Cytidine deaminase is an enzyme that converts cytidine to uridine. The site considered here comprised its N-terminal helix and the neighbouring strands and loops.

Target sequence: MKPNELIEAAIQAAGNAHAPYSGYHVGAALLCVDGTVFTGCNVENASYGLTNCAERTAIFSAVAAGHKEFKAMAIAATKEPTPFPCGACRQVMAEFCGPDLPVYVAQAEGFEATTLGELLPKCFDLKA

Starting nanobody sequence: QVQLQESGGGLVQPGGSLRLSCAASGFDMELYYMSWVRQAPGEGREWVSGIRYFRGTTDYADSVKGRFTIARDNVKNTLYLLMDSLKSDDTAVYYCAKGTIKPGNGLTYVYDSWGQGTQVTVSS

Modelled complex:
């Protein structure tokens, strides 16, 4: 799957966002190792601490469906600023993914390619 | 709910011009691949032109290049097809179509919504 294809799915998912408080619509597309794709969008809440981001929505949907091994994540927003994952979302990704996980962040033209390890160096971890 | 409503068709002489419109509701048109597709009498559907999300990169079938222009107004949520130098073989019903990506086992690309169509007739 090409990065642009995953990004297109993320852009479309942003259209489903519930963002009445910020107006900032974000979508995510999560590629599993078996080729299955899950999408997510941000779902805001009047109690801001209950707001759930697009990246977490996609991961939680995948895990609920029995998928825990991931190959790439794409993130897009319908307006500025560029939708780099927040720290909480980076930590949730680190629960299931190694530092080499490709992360594609949509830009005004094309995308920026990075990795989870670049986004969250020396991440918090609890050995089970 | 997603709705697409075409307008602007009609009878025109060869060499004439028409502007088709497609008003959309229930979705933000700028997030999707939008297309014009036409169907001549007794023929299958023929893709005419498409416009991509955001940047609006446009594509055209060879049969209409240089004569037709696709455009999108994101404020009005409306797609246009400006048709110039019309020929008799442009006679068809013109449909507006919404391109959608379905996640699942990979990605599936489909047109999931169609308008009712608008008739364009080019006759001398």
């Amino acid at each position: 799957m090409k990065p642009n294809e995953l990004i297109e799915a993320a852009i479309q998912a942003a259209g489903n966002a519930h963002a009445p408080y910020s107006g900032y619509h974000v979508g995510a597309a999560l590629l599993c190792v078996d080729g299955t794709v899950f999408t997510g969008c941000n779902v805001e809440n009047a109690s801001y601490g209950l707001t759930n981001c697009a990246e977490r929505t996609a991961i939680f949907s995948a895990v609920a469906a029995g998928h825990k091994e991931f190959k790439a994540m794409a993130i897009a927003a319908t307006k500025e600023p560029t939708p780099f994952p927040c720290g909480a979302c980076r930590q949730v990704m680190a629960e299931f993914c190694g530092p080499d996980l490709p992360v594609y962040v949509a830009q005004a033209e094309g995308f920026e390619a990075t990795t989870l390890g670049e986004l969250l160096p020396k991440c918090f971890d609890l050995k089970a | 709910q997603v709705q697409l409503q075409e307008s602007g068709g009609g009878l025109v002489q060869p060499g004439g011009s028409l502007r088709l419109s497609c008003a959309a509701s229930g979705f933000d048109m700028e997030l999707y691949y939008m297309s014009w597709v036409r169907q001549a009498p007794g023929e299958g559907r023929e893709w005419v032109s498409g416009i991509r999300y955001f940047r609006g990169t446009t594509d055209y079938a060879d049969s209409v290049k240089g004569r037709f222009t696709i455009a999108r107004d994101n404020v009005k949520n409306t797609l246009y097809l400006l048709m110039d130098s019309l020929k008799s073989d442009d006679t068809a019903v013109y449909y507006c179509a919404k391109g959608t990506i379905k996640p699942g086992n990979g990605l599936t690309y489909v047109y999931d919504s169609w308008g009712q169509g608008t008739q364009v007739t080019v006759s001398s």

Residues are numbered sequentially along each chain, rather than by an antibody scheme. However plausible they look, all structures and binding effects below were predicted, not measured. Each variant was made from the best design so far, called the parent sequence, and replaced it only if predicted to be better.

The first variant changed Y to D at position 32, in CDR1, where the tyrosine lay against target Q12. The substitution seemed unfavorable to predicted binding. The binder could not be placed reliably, perhaps because a short, negative side chain suited this glutamate-bearing helix poorly.

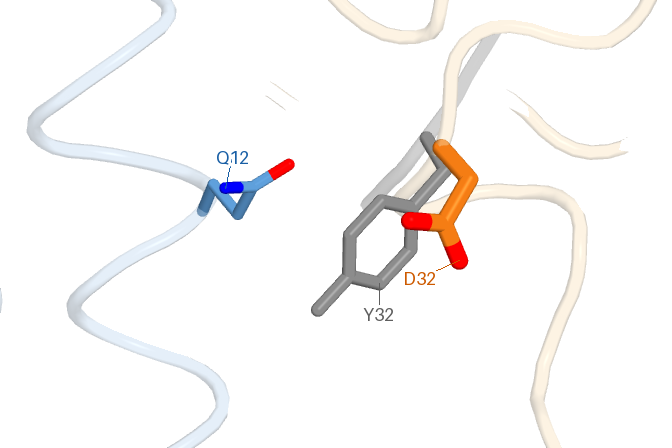
Y to D at position 32 beside target Q12, with the old side chain gray, the new one orange and the target blue. Here and below, any dashes link polar atoms that lie close in one sampled model; only those that persist from model to model count as bonds in the text.

Another variant paired L to T at position 31 with T to D at position 100. The leucine had rested on target T78, while the CDR3 threonine grazed target Q12. Our calculations indicated that the pair strongly disfavored complex formation. No dependable pose emerged; lost hydrophobic surface or added negative charge could have been responsible.

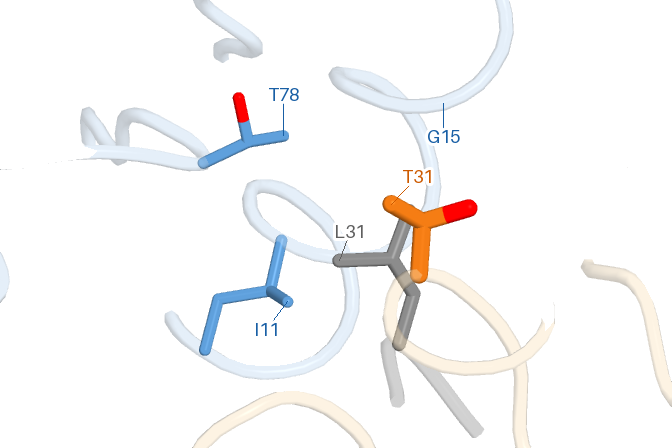
L to T at position 31, with target I11, G15 and T78.

Changing Y to R at position 32, again replacing the ring against target Q12, likely made a tighter binder, and this became the parent sequence. Arginine also lay against Q12, so the contacts did not explain the gain, although positive charge may have complemented the acidic helix.

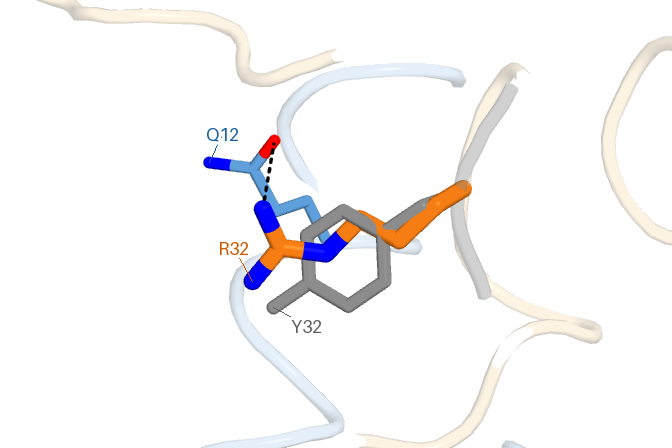
Y to R at position 32, with target Q12.

Next came F to R at position 54, in CDR2, and P to I at position 103, in CDR3. Phenylalanine had covered target I11, and proline target V37 and T39. Together, the substitutions appeared highly unfavorable to predicted binding. The modelled placement was uncertain, but a charge against isoleucine and the loss of proline's rigidity were both plausible costs.

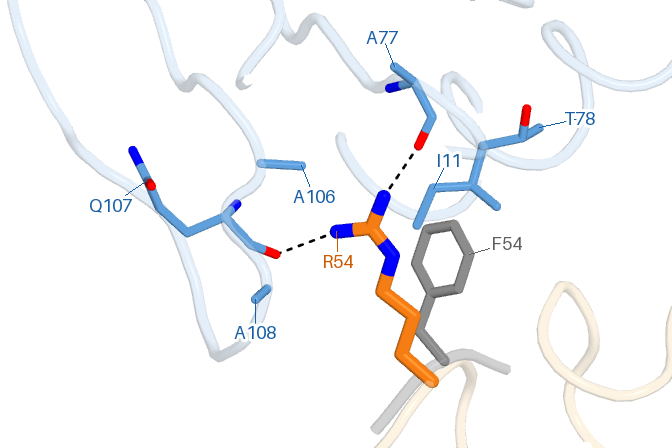
F to R at position 54, near target I11, T78 and A108.

I to K at position 101 was combined with Y to H at position 109. The isoleucine had contacted target E8, A9 and Q12, its backbone hydrogen-bonding to Q12, while the tyrosine brushed target E5 and E8. In our calculations, this pair greatly disfavored association. No convincing arrangement was found, possibly because lysine put a charge where nonpolar packing was needed.

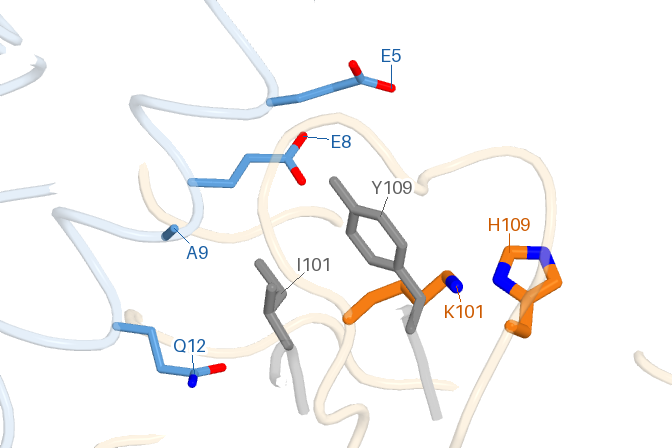
I to K at position 101 and Y to H at position 109, overlaid on the parent pose beside target E5, E8, A9 and Q12.

M to F at position 29 replaced a residue without lasting target contact, and the accompanying R to W at position 55 replaced one resting on target E109. The result was predicted to be a looser binder. Binder F29 remained out of contact, while W55 met target Q107 and A108. Either that shift or altered packing within CDR1 might have been the cost.

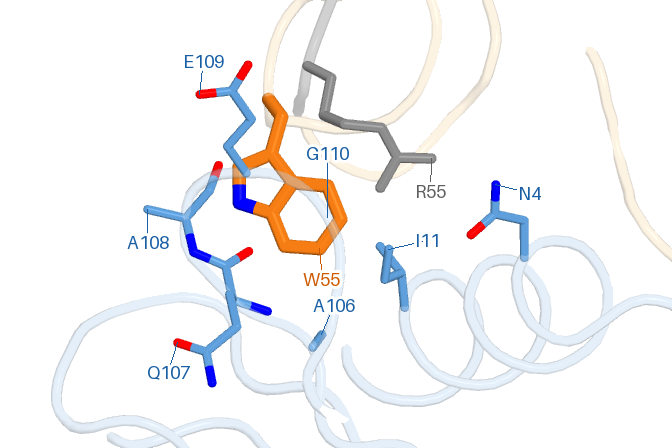
R to W at position 55, near target Q107, A108 and E109.

Y to H at position 53 came with F to V at position 54. Both rings had touched target I11, and the tyrosine also target E8. The pair seemed unfavorable to modelled binding. Histidine kept both partners, but valine scarcely reached I11, suggesting poorer coverage of this hydrophobic spot.

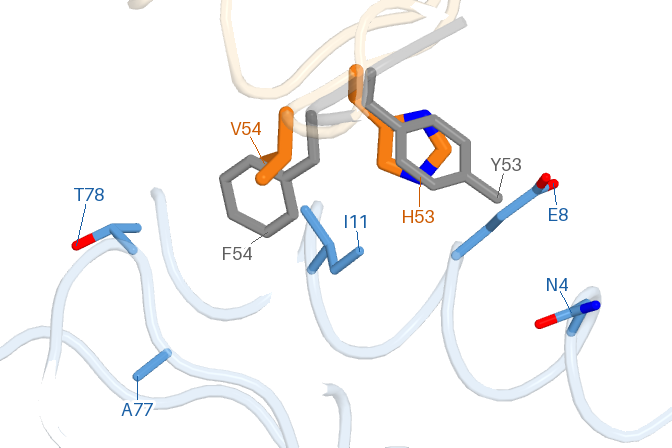
Y to H at position 53 and F to V at position 54, near target E8 and I11.

F to Y at position 54 and R to W at position 55 replaced the residues against target I11 and E109, respectively. Our calculations indicated a roughly neutral effect on complex formation, so the parent sequence stayed. Tyrosine retained I11 and hydrogen-bonded to the backbone of target A77. Tryptophan lay on target I7, E109 and G110, bonding to the G110 backbone. These additions may only have repaid the cost of stripping water from polar groups.

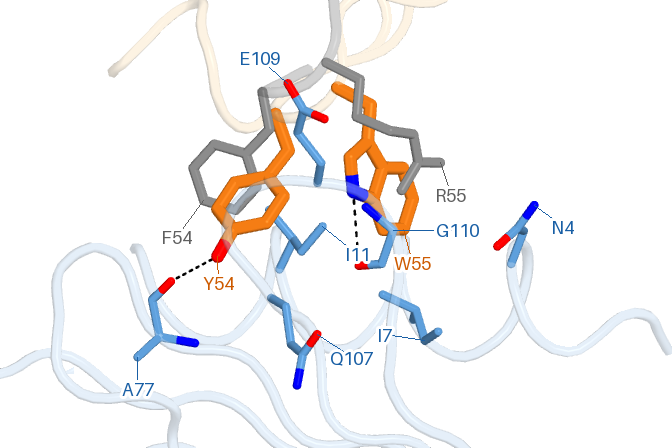
R to W at position 55 and F to Y at position 54, near target I7, I11, A77, E109 and G110.

R to A at position 32 shortened the side chain against target Q12, while Y to H at position 53 altered the ring on target E8 and I11. Together they likely made a much looser binder. With no trustworthy pose to inspect, lost reach and charge at position 32 was only a tentative explanation.

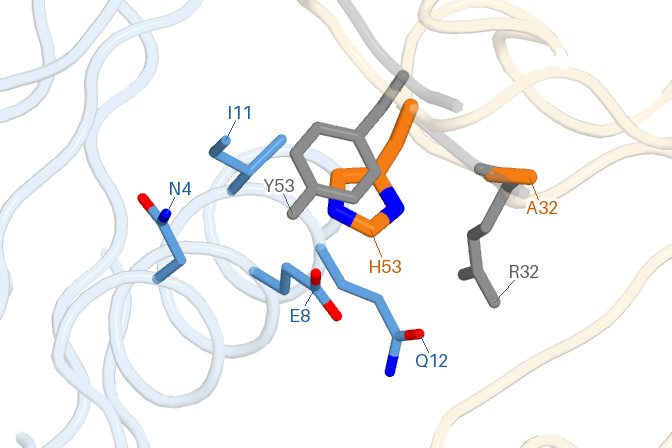
Y to H at position 53 and R to A at position 32, overlaid on the parent pose near target E8, I11 and Q12.

R to S at position 32 and F to K at position 54 changed the partners of target Q12 and I11. This combination appeared to harm predicted binding. Serine made no persistent contact, and lysine left I11 to hydrogen-bond with the backbone of target T78. Binder T100 gained a hydrogen bond to Q12, but these polar contacts apparently could not replace the lost packing.

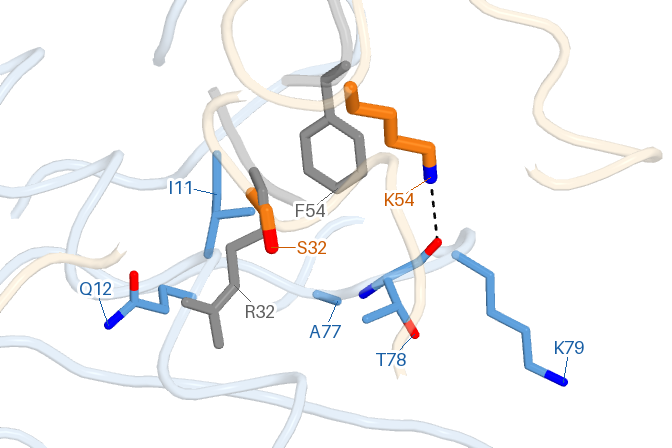
F to K at position 54 and R to S at position 32, near target I11, Q12 and T78.

L to Y at position 31 was joined by R to Y at position 55. Leucine had touched target I11 and T78, and arginine target E109. Our calculations indicated that the pair favored complex formation, and both entered the parent sequence. Binder Y31 spread over target A14, G15 and T78 and hydrogen-bonded to H25, while binder Y55 lay on target E109 and G110. Binder E30 also gained a hydrogen bond to target T78, and binder F54 reached target Q107. Tyrosine's broad ring and polar tip plausibly suited these mixed surfaces, though neither substitution was tested alone.

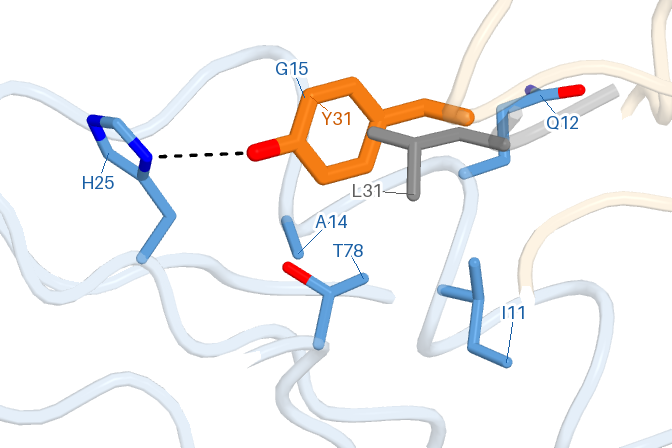
L to Y at position 31, near target A14, G15, H25 and T78.

P to L at position 103 came with G to S at position 104. Proline had sat on target V37 and T39, and glycine had formed a backbone-to-backbone hydrogen bond with V37. The nanobody was expected to bind more loosely. Leucine kept only T39, and serine had no stable partner. Binder I101 also lost target A9, and binder G106 its backbone bond to target G35, suggesting that the loop's fit depended on proline's rigidity, glycine's flexibility or both.

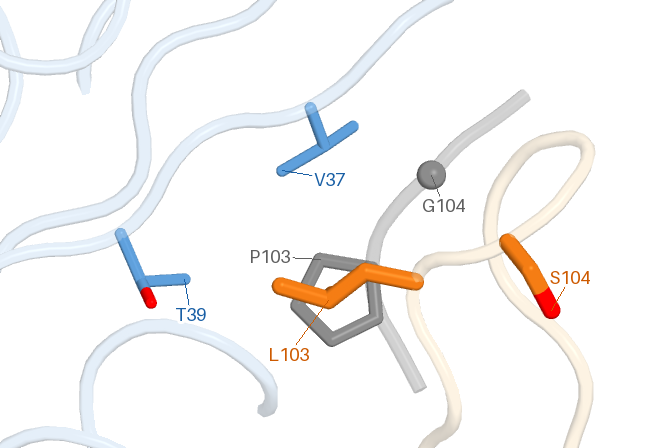
P to L at position 103 and G to S at position 104, with target V37 and T39.

G to A at position 99 added a methyl group to a residue that only skimmed target Q12. It seemed unfavorable to computed binding. Alanine made no consistent contact, and binder R32 gained a hydrogen bond to Q12, so the contacts left the decline unexplained.

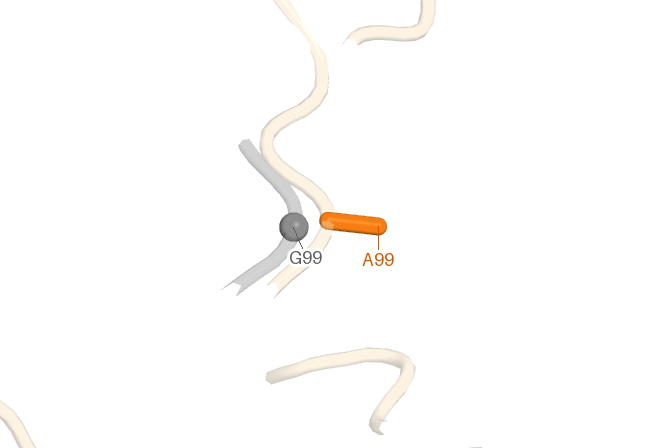
G to A at position 99, with no target residue near enough to draw.

L to I at position 107 reshaped a side chain nestled among target M1, E5, A9 and V37. According to our calculations, it disfavored the complex. Isoleucine kept M1 and E5 but lost A9 and V37, although binder Y109 gained a hydrogen bond to target E8. Branching nearer the backbone probably fitted this patch less well.

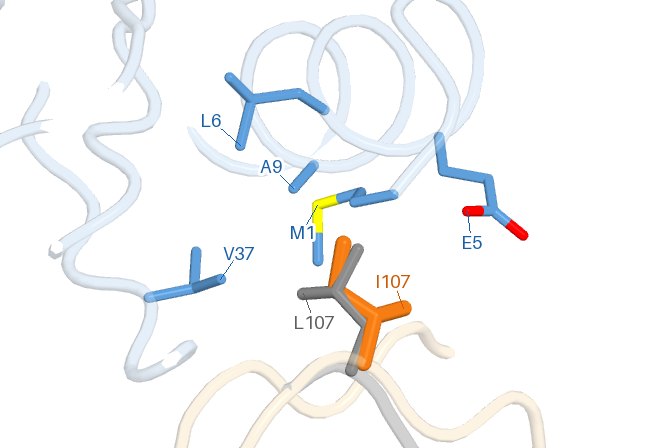
L to I at position 107, with target M1, E5, L6, A9 and V37.

R to Y at position 32 was paired with F to L at position 54. Arginine had contacted target Q12, and phenylalanine target I11, Q107 and A108. The pair likely made a tighter binder and was kept. Tyrosine stayed on Q12, while leucine lay along target N4, I7, E8 and I11. Binder Y31 gained target I11, and binder Y55 hydrogen-bonded to target N4. Since arginine had earlier outperformed tyrosine, leucine's fit to the helix was a tempting explanation, but no variant isolated it.

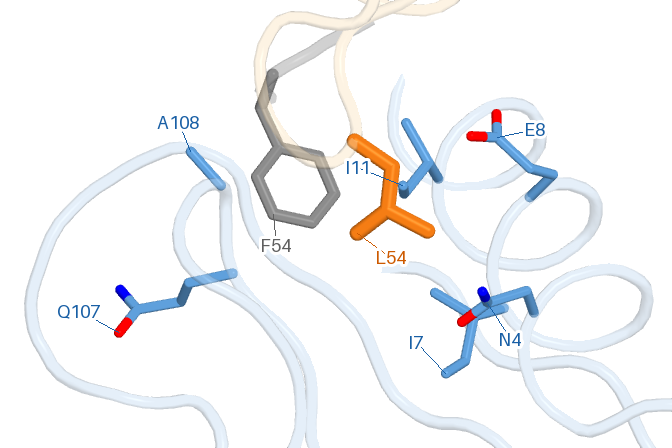
F to L at position 54, with the old binder overlaid on the new pose near target N4, I7, E8 and I11.

That variant was the best overall, predicted to be far better than the start, with moderate confidence in its interface. It differed from the start at binder Y31, L54 and Y55.

Final sequence: QVQLQESGGGLVQPGGSLRLSCAASGFDMEYYYMSWVRQAPGEGREWVSGIRYLYGTTDYADSVKGRFTIARDNVKNTLYLLMDSLKSDDTAVYYCAKGTIKPGNGLTYVYDSWGQGTQVTVSS

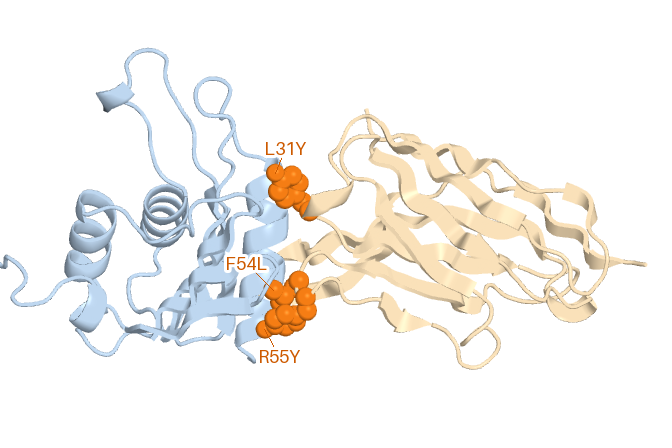
The final complex, with the target pale blue, the binder pale orange and side chains differing from the start as orange spheres.

For this target, the predictions favored nonpolar or aromatic coverage of target I11 by binder Y31, Y53 and L54, with binder Y55 offering a ring and hydrogen bonds nearby. They favored a large side chain, arginine or tyrosine, at position 32 against target Q12. In CDR3, they favored keeping G99, the packing of I101, P103 and L107, and the backbone bonds from G104 and G106 to the target strand. They disfavored variants with short side chains at position 32, charges at 54, 100 or 101, or isoleucine at 107, and gave little reason to trade close packing for extra hydrogen bonds.